What stands out on this site is a tryptophan on an edge of the target's surface, with greasy residues beside it and a helix full of acids close by. The target is the nucleoside diphosphate kinase regulator from Devosia, and the binder is a nanobody. The structures and outcomes here were all computed, not measured: each change in binding reflects how favorably a structure prediction model rated that variant's interface.

Target sequence: MTEIRRDLTPPLTLGQTDHTKLYALGEAGLDRNPDLAEILLTELDRAKVVNDAKLPDGVVRMGSRVTFETNSGQEQTVTLAYPVDANIEEGRISVMTPIGVALIGLKAGQSITWHDRADKRHKLTVLKVESAALAD

Starting nanobody: QVQLQESGGGLVQAGGSLRLSCAASGSITLLPNNGWYRQAPGKQRELLASIRPSGRTRYADSVKDRFTISRDNAKNTVYLQINSLKPEDTAVYYCNSGSATLRSPKEEYWGQGTQVTVSS

Modelled complex:
């Protein structure tokens, strides 16, 4: 079975700081990238928000280094960043990408699906979440 | 077939107020994200206010403090209270109802518009 047959909508958890900053990013993006910005805001609207101190270590947050598996079985490792800090050569992807929006707030073992503009279903599974060891 | 219908427009004196309503007809409920726009002749359509399922609202700077968006889920209706009206607010006012998720194509509906005319 290589076909993705159903949508996967796992619960999301975000810390208050990330939720506040990401919400502002989504609102600012409504003028320039409205489709993705609305998707980000929709994910943030359904997220459980906790105090930063209560966010479990294994939850993807801004700055996390995340290893995930695609539906083809390939593994990728990325660091989640705000757009101004994105750098593909250094492995930092913008949260304002389909992959970035799909990853935020997940934990290891969770799978999520999304549909691209051609209505093709994509799936990823989070394998490992590492918090950034460097300064914010 | 989903239709949005605006109502509550009309002619009003400067300094007056109106309450605009937007209702979905048929068996369809409003989509999660709702907004109000306006367009004056020869100008681009302008977002005035939006409301999300969380209740979070956003307003254009030009109408902040004068306009208030709200949603009544029981009546399947979105409102725009427009106060302290100025002649510059004269336009056709449109409502929009939309949804965009990771798992669904973007979907949106527009109303036909309601004219607001503010006399000096």
């Amino acid at each position: 079975m290589t076909e993705i047959r159903r949508d996967l909508t796992p619960p999301l958890t975000l810390g208050q700081t990330d939720h506040t900053k990401l919400y502002a990013l989504g609102e600012a993006g409504l003028d320039r990238n409205p489709d993705l910005a609305e998707i980000l805001l929709t994910e943030l609207d359904r997220a459980k928000v906790v105090n930063d101190a209560k966010l479990p270590d294994g939850v993807v947050r801004m700055g996390s280094r995340v290893t995930f598996e695609t539906n083809s079985g390939q593994e990728q490792t990325v660091t989640l960043a705000y757009p101004v800090d994105a750098n593909i050569e250094e492995g930092r992807i913008s949260v304002m990408t389909p992959i970035g929006v799909a990853l935020i707030g997940l934990k290891a073992g969770q799978s999520i699906t999304w549909h691209d503009r051609a209505d093709k279903r994509h799936k990823l599974t989070v394998l490992k979440v590492e918090s950034a060891a460097l300064a914010d | 077939q989903v239709q949005l219908q605006e109502s509550g427009g009309g002619l009003v004196q400067a300094g007056g107020s109106l309450r605009l309503s937007c209702a979905a007809s048929g068996s369809i409920t409003l989509l999660p994200n709702n907004g109000w726009y306006r367009q004056a002749p020869g100008k681009q359509r302008e977002l005035l206010a939006s409301i999300r399922p969380s209740g979070r609202t956003r307003y254009a700077d030009s109408v902040k403090d004068r306009f208030t968006i709200s949603r009544d889920n029981a009546k399947n209706t979105v409102y725009l209270q427009i106060n302290s009206l100025k002649p510059e607010d004269t336009a056709v006012y449109y409502c929009n109802s939309g949804s965009a998720t990771l798992r669904s194509p973007k979907e949106e509906y527009w109303g036909q518009g309601t004219q607001v005319t503010v006399s000096s």

Numbering simply counts along each chain, so the nanobody positions won't match the usual antibody schemes.

The tryptophan is W114, on a target strand with I112, T113 and H115. Next to it sit I39, V101 and A102 from target helices. The acids are E27, D35, E38, E43 and D45, and a loop with D7, L8 and T9 borders the site.

In the starting model, the binder's CDR3 covered the greasy part. Its L102 sat against I39, E43, V101, A102 and W114, and paired backbone to backbone with H115. Next door, R103 formed a salt bridge with E43, hydrogen-bonded to T9 and to the backbone of T113, and lay near the like-charged R46. K106 bridged to D35, while the backbone of A100 hydrogen-bonded to T42. From CDR2, R52 bridged to D45, hydrogen-bonded to Y23 and T42, and leaned on Y23 and L41. R56 rested on Y23 and bridged to E27.

That design was the first template. Each mutant below was built on the template of the moment, which changed only when a mutant was predicted to beat it.

## Mutant 1: R52F with L102I

Applied to the template, R52F plus L102I was predicted to disfavor binding, by a large margin. R52 had been bridging to D45 and L102 had been filling the space beside W114; the mutant gave no reliable pose to compare. Phenylalanine has no charge to offer D45, which may be part of the loss, but the two swaps can't be separated. The template stayed put.

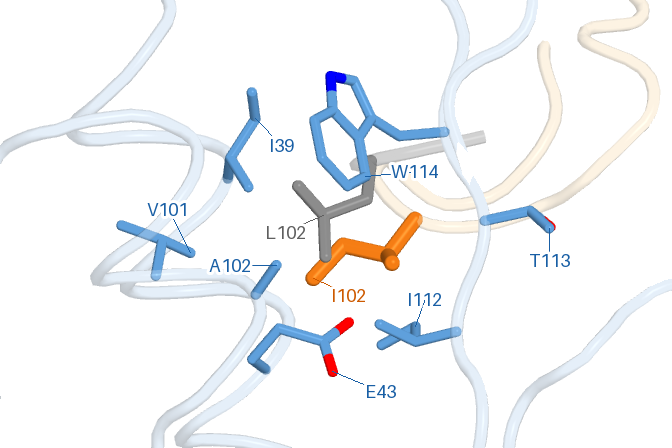
L102I on the binder, near I39, E43, V101, A102, I112, T113 and W114 of the target (old side chain gray, new one orange, target residues blue). Throughout, dashed lines are the polar contacts of just the one model drawn; the text follows the consensus of the predictions, so the two can differ.

## Mutant 2: R58D with A100V

For the binder carrying R58D and A100V, the predicted association with the target was strongly disfavored relative to the template. R58 in CDR2 had only grazed E27, L30 and D31, and A100 had contributed a backbone hydrogen bond to T42. No dependable pose came back. An aspartate at 58 would put a negative charge near E27 and D31, so repulsion is a reasonable guess, though A100V could share the blame. The template was kept.

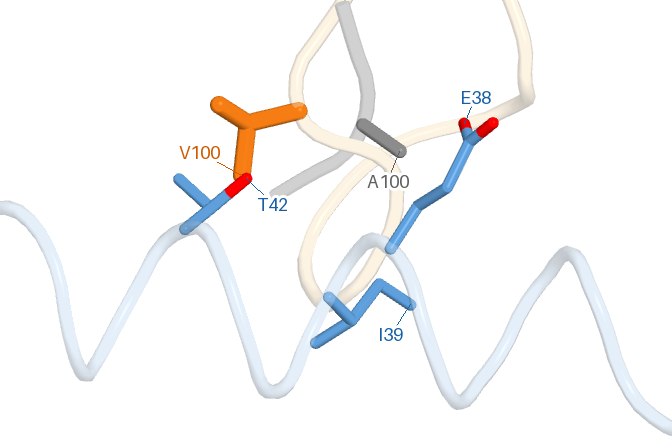
A100V, laid onto the earlier design's pose, with E38, I39 and T42 of the target.

## Mutant 3: R56I with R103Y

The R56I and R103Y swaps were predicted to compromise affinity for the target severely. In the template, R56 rested on Y23 and bridged to E27, while R103 bridged to E43 and reached T9 and T113. The mutant's pose was too uncertain to read. Neither new side chain can form a salt bridge, which may have contributed, but the contacts don't settle how much or at which position. The template carried on unchanged.

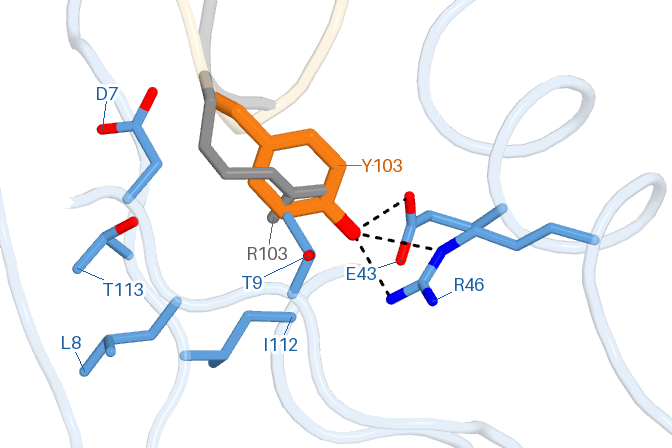
R103Y beside D7, L8, T9, E43, R46, I112 and T113 of the target.

## Mutant 4: T101A

T101A weakened predicted binding, and the drop was large. This was a single swap, so it owns the result. That is surprising on paper, because T101 in CDR3 had made only slight contact with I39 and T42. Alanine drops threonine's hydroxyl and some of its bulk, but the contacts don't explain so big a fall, and there was no trustworthy pose to help. The template didn't move.

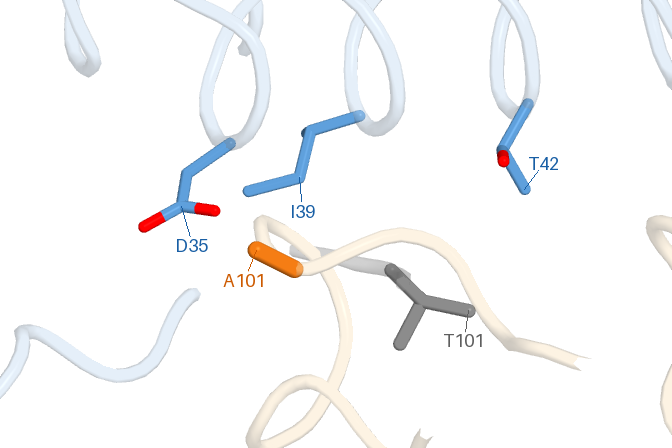
T101A, laid onto the earlier design's pose, with D35, I39 and T42 of the target.

## Mutant 5: A100L

Entry for the A100L mutant. Verdict: improved binder, by prediction. The backbone hydrogen bond from position 100 to T42 survived, and the leucine side chain now lay against D35, E38 and I39, where alanine had made no side-chain contact. R58 also settled on L30, while K106 lost its salt bridge with D35. The likely reason for the gain is size: leucine is big enough to cover surface that alanine left open. A100L became the new template.

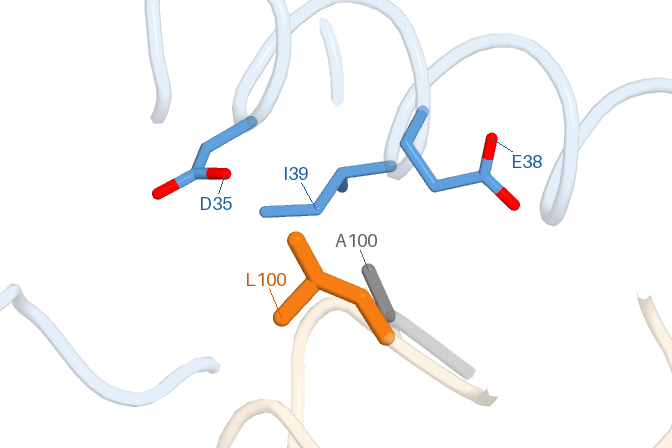
A100L with D35, E38 and I39 of the target.

## Mutant 6: R56M

Applied to the template, R56M was predicted to be binding-neutral. In this template R56 packed on Y23 but no longer showed its bridge to E27. M56 kept Y23 and also touched E27, and nearby S54 picked up a hydrogen bond to Y23. Since the contact with Y23 didn't depend on a charge, a flexible, greasy side chain could plausibly stand in for arginine. With no predicted gain, M56 was not carried forward.

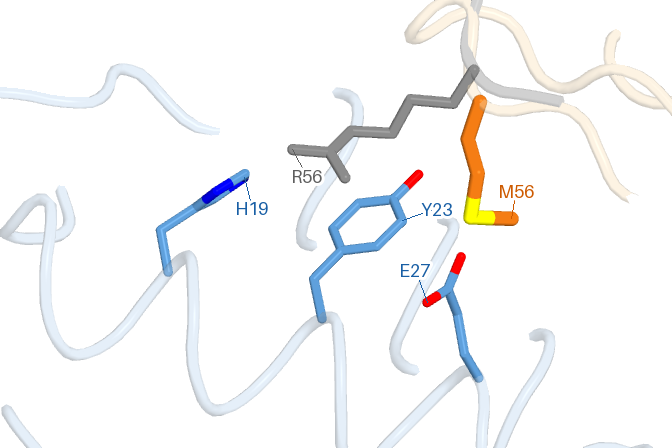
R56M with H19, Y23 and E27 of the target.

## Mutant 7: I28F with T101G

For the binder carrying I28F and T101G, the predicted association with the target was heavily disfavored relative to the template. I28 in CDR1 had no steady contact with the target, whereas T101 was packing on T42. No usable pose emerged. Glycine has no side chain to put against T42 and makes the loop more flexible, so T101G is the likelier culprit, but I28F wasn't tested alone. The template remained A100L.

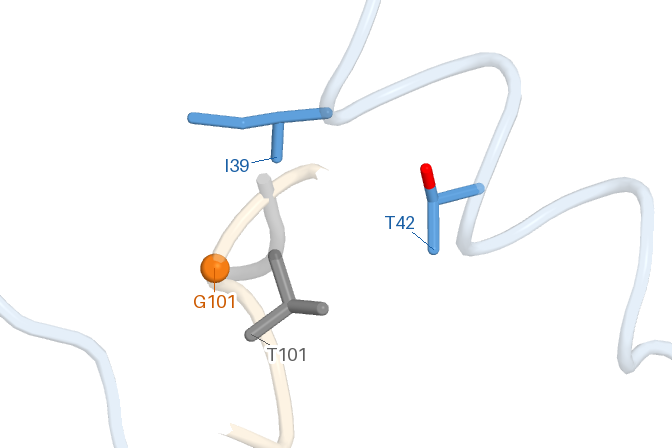
T101G, laid onto the earlier design's pose, with I39 and T42 of the target.

## Mutant 8: G98F with S99T

The G98F and S99T swaps were predicted to boost affinity for the target. Neither G98 nor S99 had held a steady contact before. Afterwards F98 packed on E38, while T99 still touched nothing consistently. The new phenylalanine surface is the probable source of the gain, though the pair was never split. Both swaps went into the template, alongside L100.

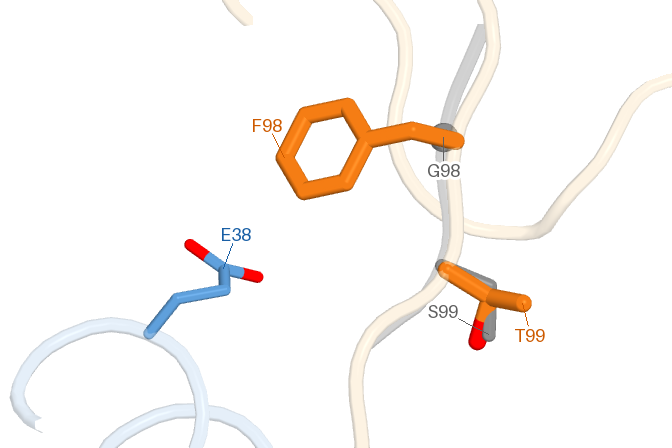
G98F and S99T with E38 of the target.

## Mutant 9: R56H with S104K

R56H with S104K had no real effect on predicted binding. H56 stayed on Y23, as R56 had. At position 104, serine had brushed H115 and lysine brushed D7 instead, and S54 gained a hydrogen bond to D45. Histidine is aromatic and can still lie against a tyrosine, which fits the flat result. The template kept R56 and S104.

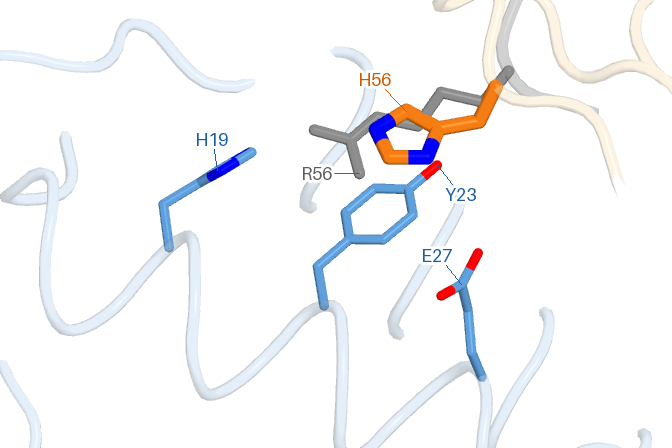
R56H with H19, Y23 and E27 of the target.

## Mutant 10: R56L with R103H

Entry for the R56L, R103H mutant. Verdict: impaired binder, by prediction, with a plain rather than dramatic loss. L56 left Y23 and packed on E27. H103 stayed against D7 and T9 and kept its backbone hydrogen bond to H115, but it lost the bridge to E43 and the side-chain hydrogen bonds to T9 and to the T113 backbone. R58 gained a bridge to D31. Leucine giving up an aromatic partner for an acid looks unfavorable, but the contacts can't divide the loss between the two positions. The template was retained.

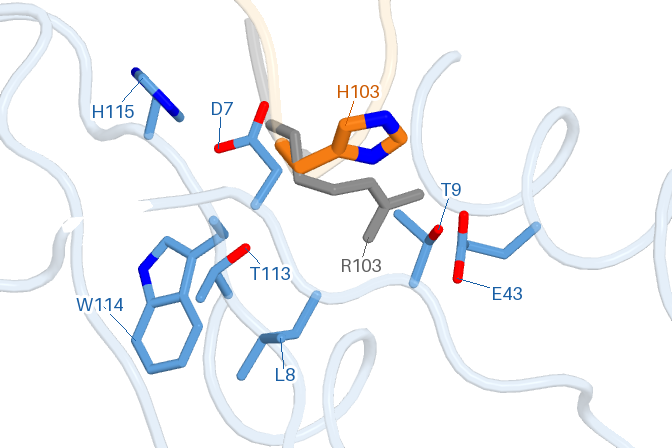
R103H with D7, L8, T9, E43, T113, W114 and H115 of the target.

## Mutant 11: R56Y with L102G

Applied to the template, R56Y plus L102G was predicted to disfavor binding very strongly. L102 had been packed among I39, E43, V101, A102 and W114, and R56 had been on Y23. The model offered no firm pose. Glycine can't fill a greasy space, so losing leucine's side chain probably hurt, with R56Y's share unknown. Neither swap was kept.

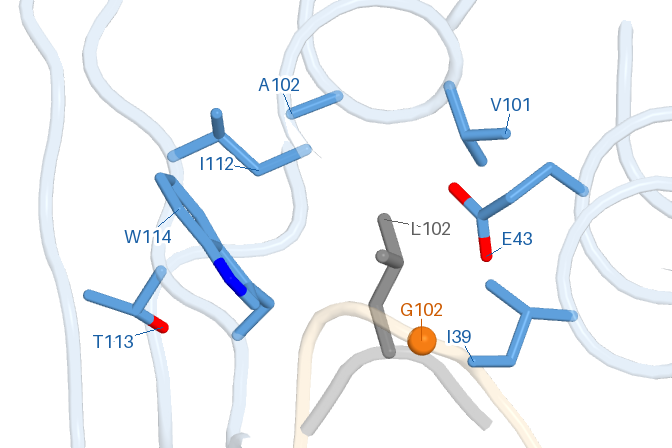
L102G with I39, E43, V101, A102, I112, T113 and W114 of the target.

## Mutant 12: L30S with R103S

For the binder carrying L30S and R103S, the predicted association with the target was on par with the template. Position 30 in CDR1 had no steady contact before or after. S103 kept D7 and the backbone hydrogen bond to H115, but lost T9, the E43 bridge and the bond to the T113 backbone. Meanwhile R56 bridged to E27 again and L102 also packed on I112. Those gains may have offset the lost charge. The template stayed as it was.

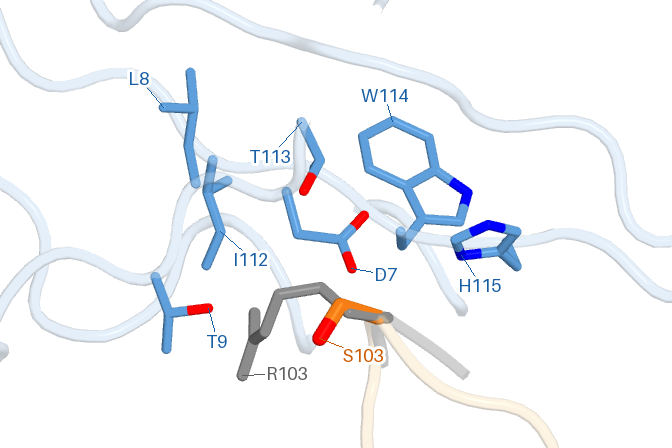
R103S with D7, L8, T9, I112, T113, W114 and H115 of the target.

## Mutant 13: R56Y with L100A

The R56Y and L100A swaps were predicted to compromise affinity for the target by a large margin. Y56 only skimmed Y23. A100 held E38, I39 and the backbone bond to T42 but dropped D35. Elsewhere, N33 lost its hydrogen bond to E38 and R103 lost the one to the T113 backbone. Alanine's smaller surface fits the direction of the change, but the pair leaves the split open. The template kept R56 and L100.

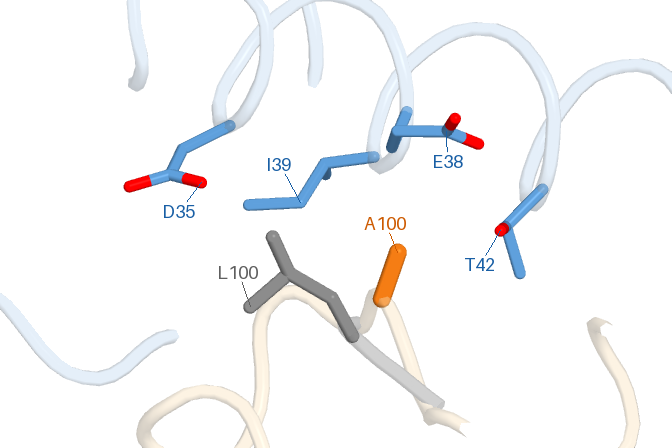
L100A with D35, E38, I39 and T42 of the target.

## Mutant 14: R56H

R56H had no appreciable effect on predicted binding. This was the histidine swap on its own: H56 packed on Y23 just as R56 had, with no other contact change. An aromatic ring seems to serve here as well as the arginine did. Being no better, it didn't replace the template.

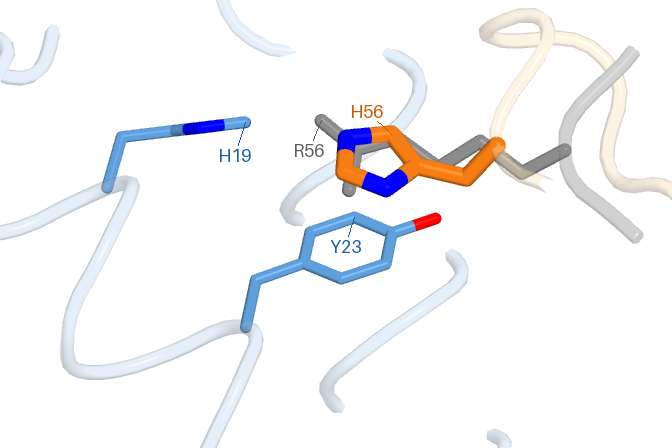
R56H with H19 and Y23 of the target.

## Mutant 15: R52I with L102Y

Entry for the R52I, L102Y mutant. Verdict: impaired binder, by prediction, and badly so. By now R52 was bridging to both E38 and D45, hydrogen-bonding to Y23 and packing on L41, and L102 held its usual place by W114. The pose was again unreliable. Isoleucine can't answer the two acids, a likely cost, while the bulkier, more polar tyrosine may have added its own. The template was untouched.

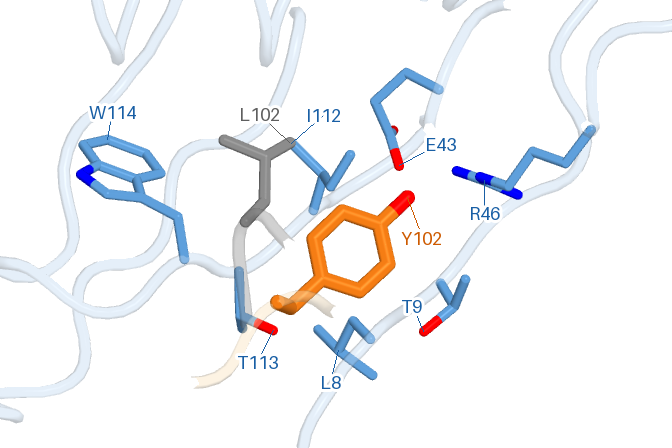
L102Y, laid onto the earlier design's pose, with L8, T9, E43, R46, I112, T113 and W114 of the target.

## Mutant 16: R52K with L102M

Applied to the template, R52K plus L102M was predicted to disfavor binding, again by a large margin. This time the pose could be read. M102 kept every contact of L102 and added I112. K52 kept E38 and L41 but lost the D45 bridge and the hydrogen bond to Y23. N33 also lost its bond to E38, and L100 its packing there. The contacts point towards K52, since lysine kept the charge but not all the partners, yet the pair doesn't prove it. The template held.

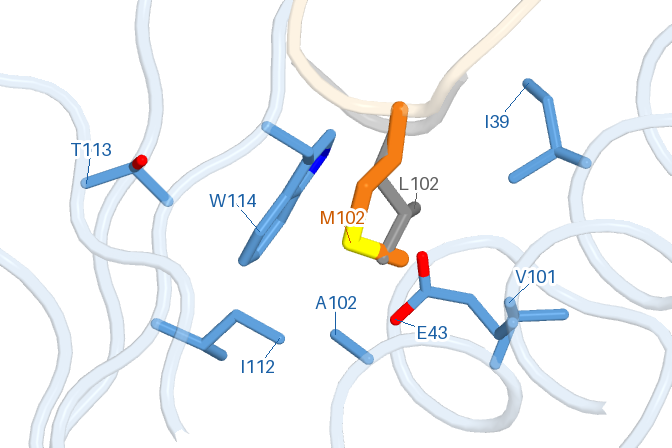
L102M with I39, E43, V101, A102, I112, T113 and W114 of the target.

## Mutant 17: R56H with L100R

For the binder carrying R56H and L100R, the predicted association with the target was favored over the template. H56 stayed on Y23. R100 kept all that L100 had, namely D35, E38, I39 and the backbone bond to T42, and added a salt bridge with D35. N33 lost its hydrogen bond to E38. R56H alone had been neutral on this same template, so the gain most likely came from L100R, whose positive charge suits D35. Both swaps entered the template.

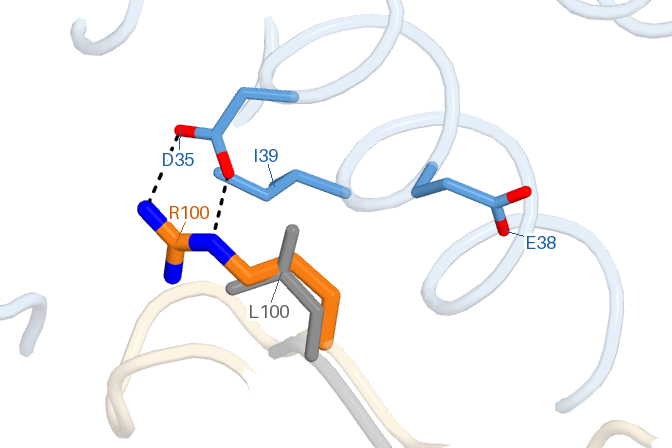
L100R with D35, E38 and I39 of the target.

## Mutant 18: H56Y with L102E

The H56Y and L102E swaps were predicted to compromise affinity for the target drastically. H56 had been on Y23 and L102 in its greasy spot near W114, and no solid pose was found for the replacements. Glutamate would bring a negative charge to a greasy patch that also borders E43, a likely problem, though H56Y came with it. The template stood.

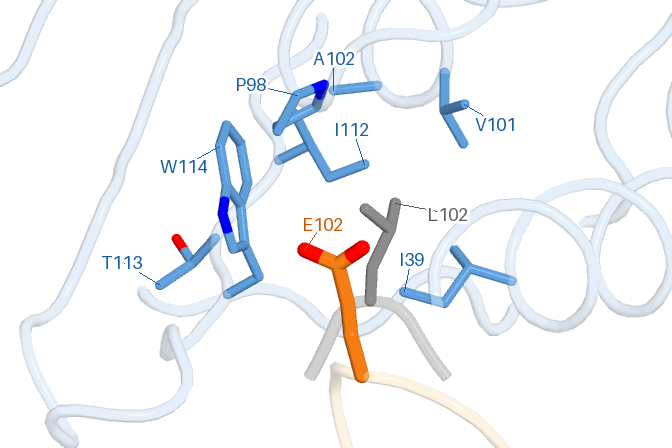
L102E with I39, P98, V101, A102, I112, T113 and W114 of the target.

## Where the template ended up

The best design was mutant 17, which differs from the start by R56H, G98F, S99T and A100R. It was predicted to bind far better than the starting nanobody, with moderate confidence in the modelled interface.

Final nanobody: QVQLQESGGGLVQAGGSLRLSCAASGSITLLPNNGWYRQAPGKQRELLASIRPSGHTRYADSVKDRFTISRDNAKNTVYLQINSLKPEDTAVYYCNSFTRTLRSPKEEYWGQGTQVTVSS

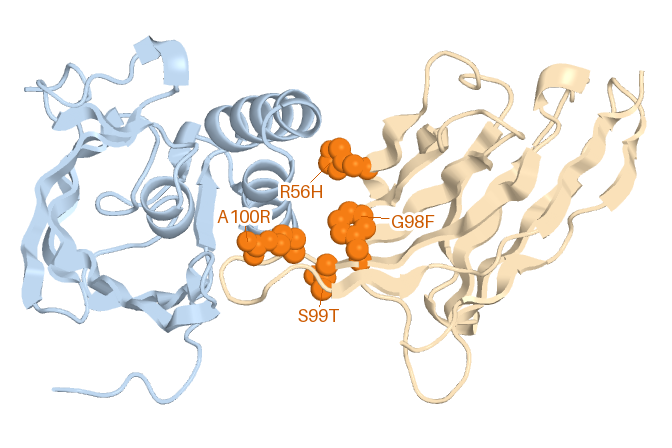
The whole final complex, target pale blue and binder pale orange, with the side chains that differ from the start as orange spheres.

## What this target wants from a binder

The predictions favored a greasy anchor at binder position 102, against I39, V101, A102 and W114. Leucine was never bettered: isoleucine, glycine, tyrosine, methionine and glutamate all came with large losses, though always beside a second swap. Position 52 seemed to want arginine, for D45, E38 and Y23. Phenylalanine, isoleucine and lysine all fared badly there, but each arrived with a change at 102, so that lesson is less certain.

Position 100 rewarded reach. Leucine beat alanine on its own, and arginine then appeared to do better still by adding a charge for D35. At 98, phenylalanine against E38 probably helped, with S99T along for the ride. T101 is best left alone, as the predictions have it: alanine by itself was costly, for reasons the contacts don't show.

Position 56 was more forgiving. It needs something that rests on Y23, and arginine, histidine and methionine were about equal. Tyrosine was in a heavily losing pair all three times, so it's best avoided, if not proven guilty. R103 made many contacts, yet serine was tolerated alongside L30S, so its charge looks useful rather than essential.

Above all, the predictions argue against new negative charge near the target's acids, as in R58D and L102E, and against emptying the space beside W114.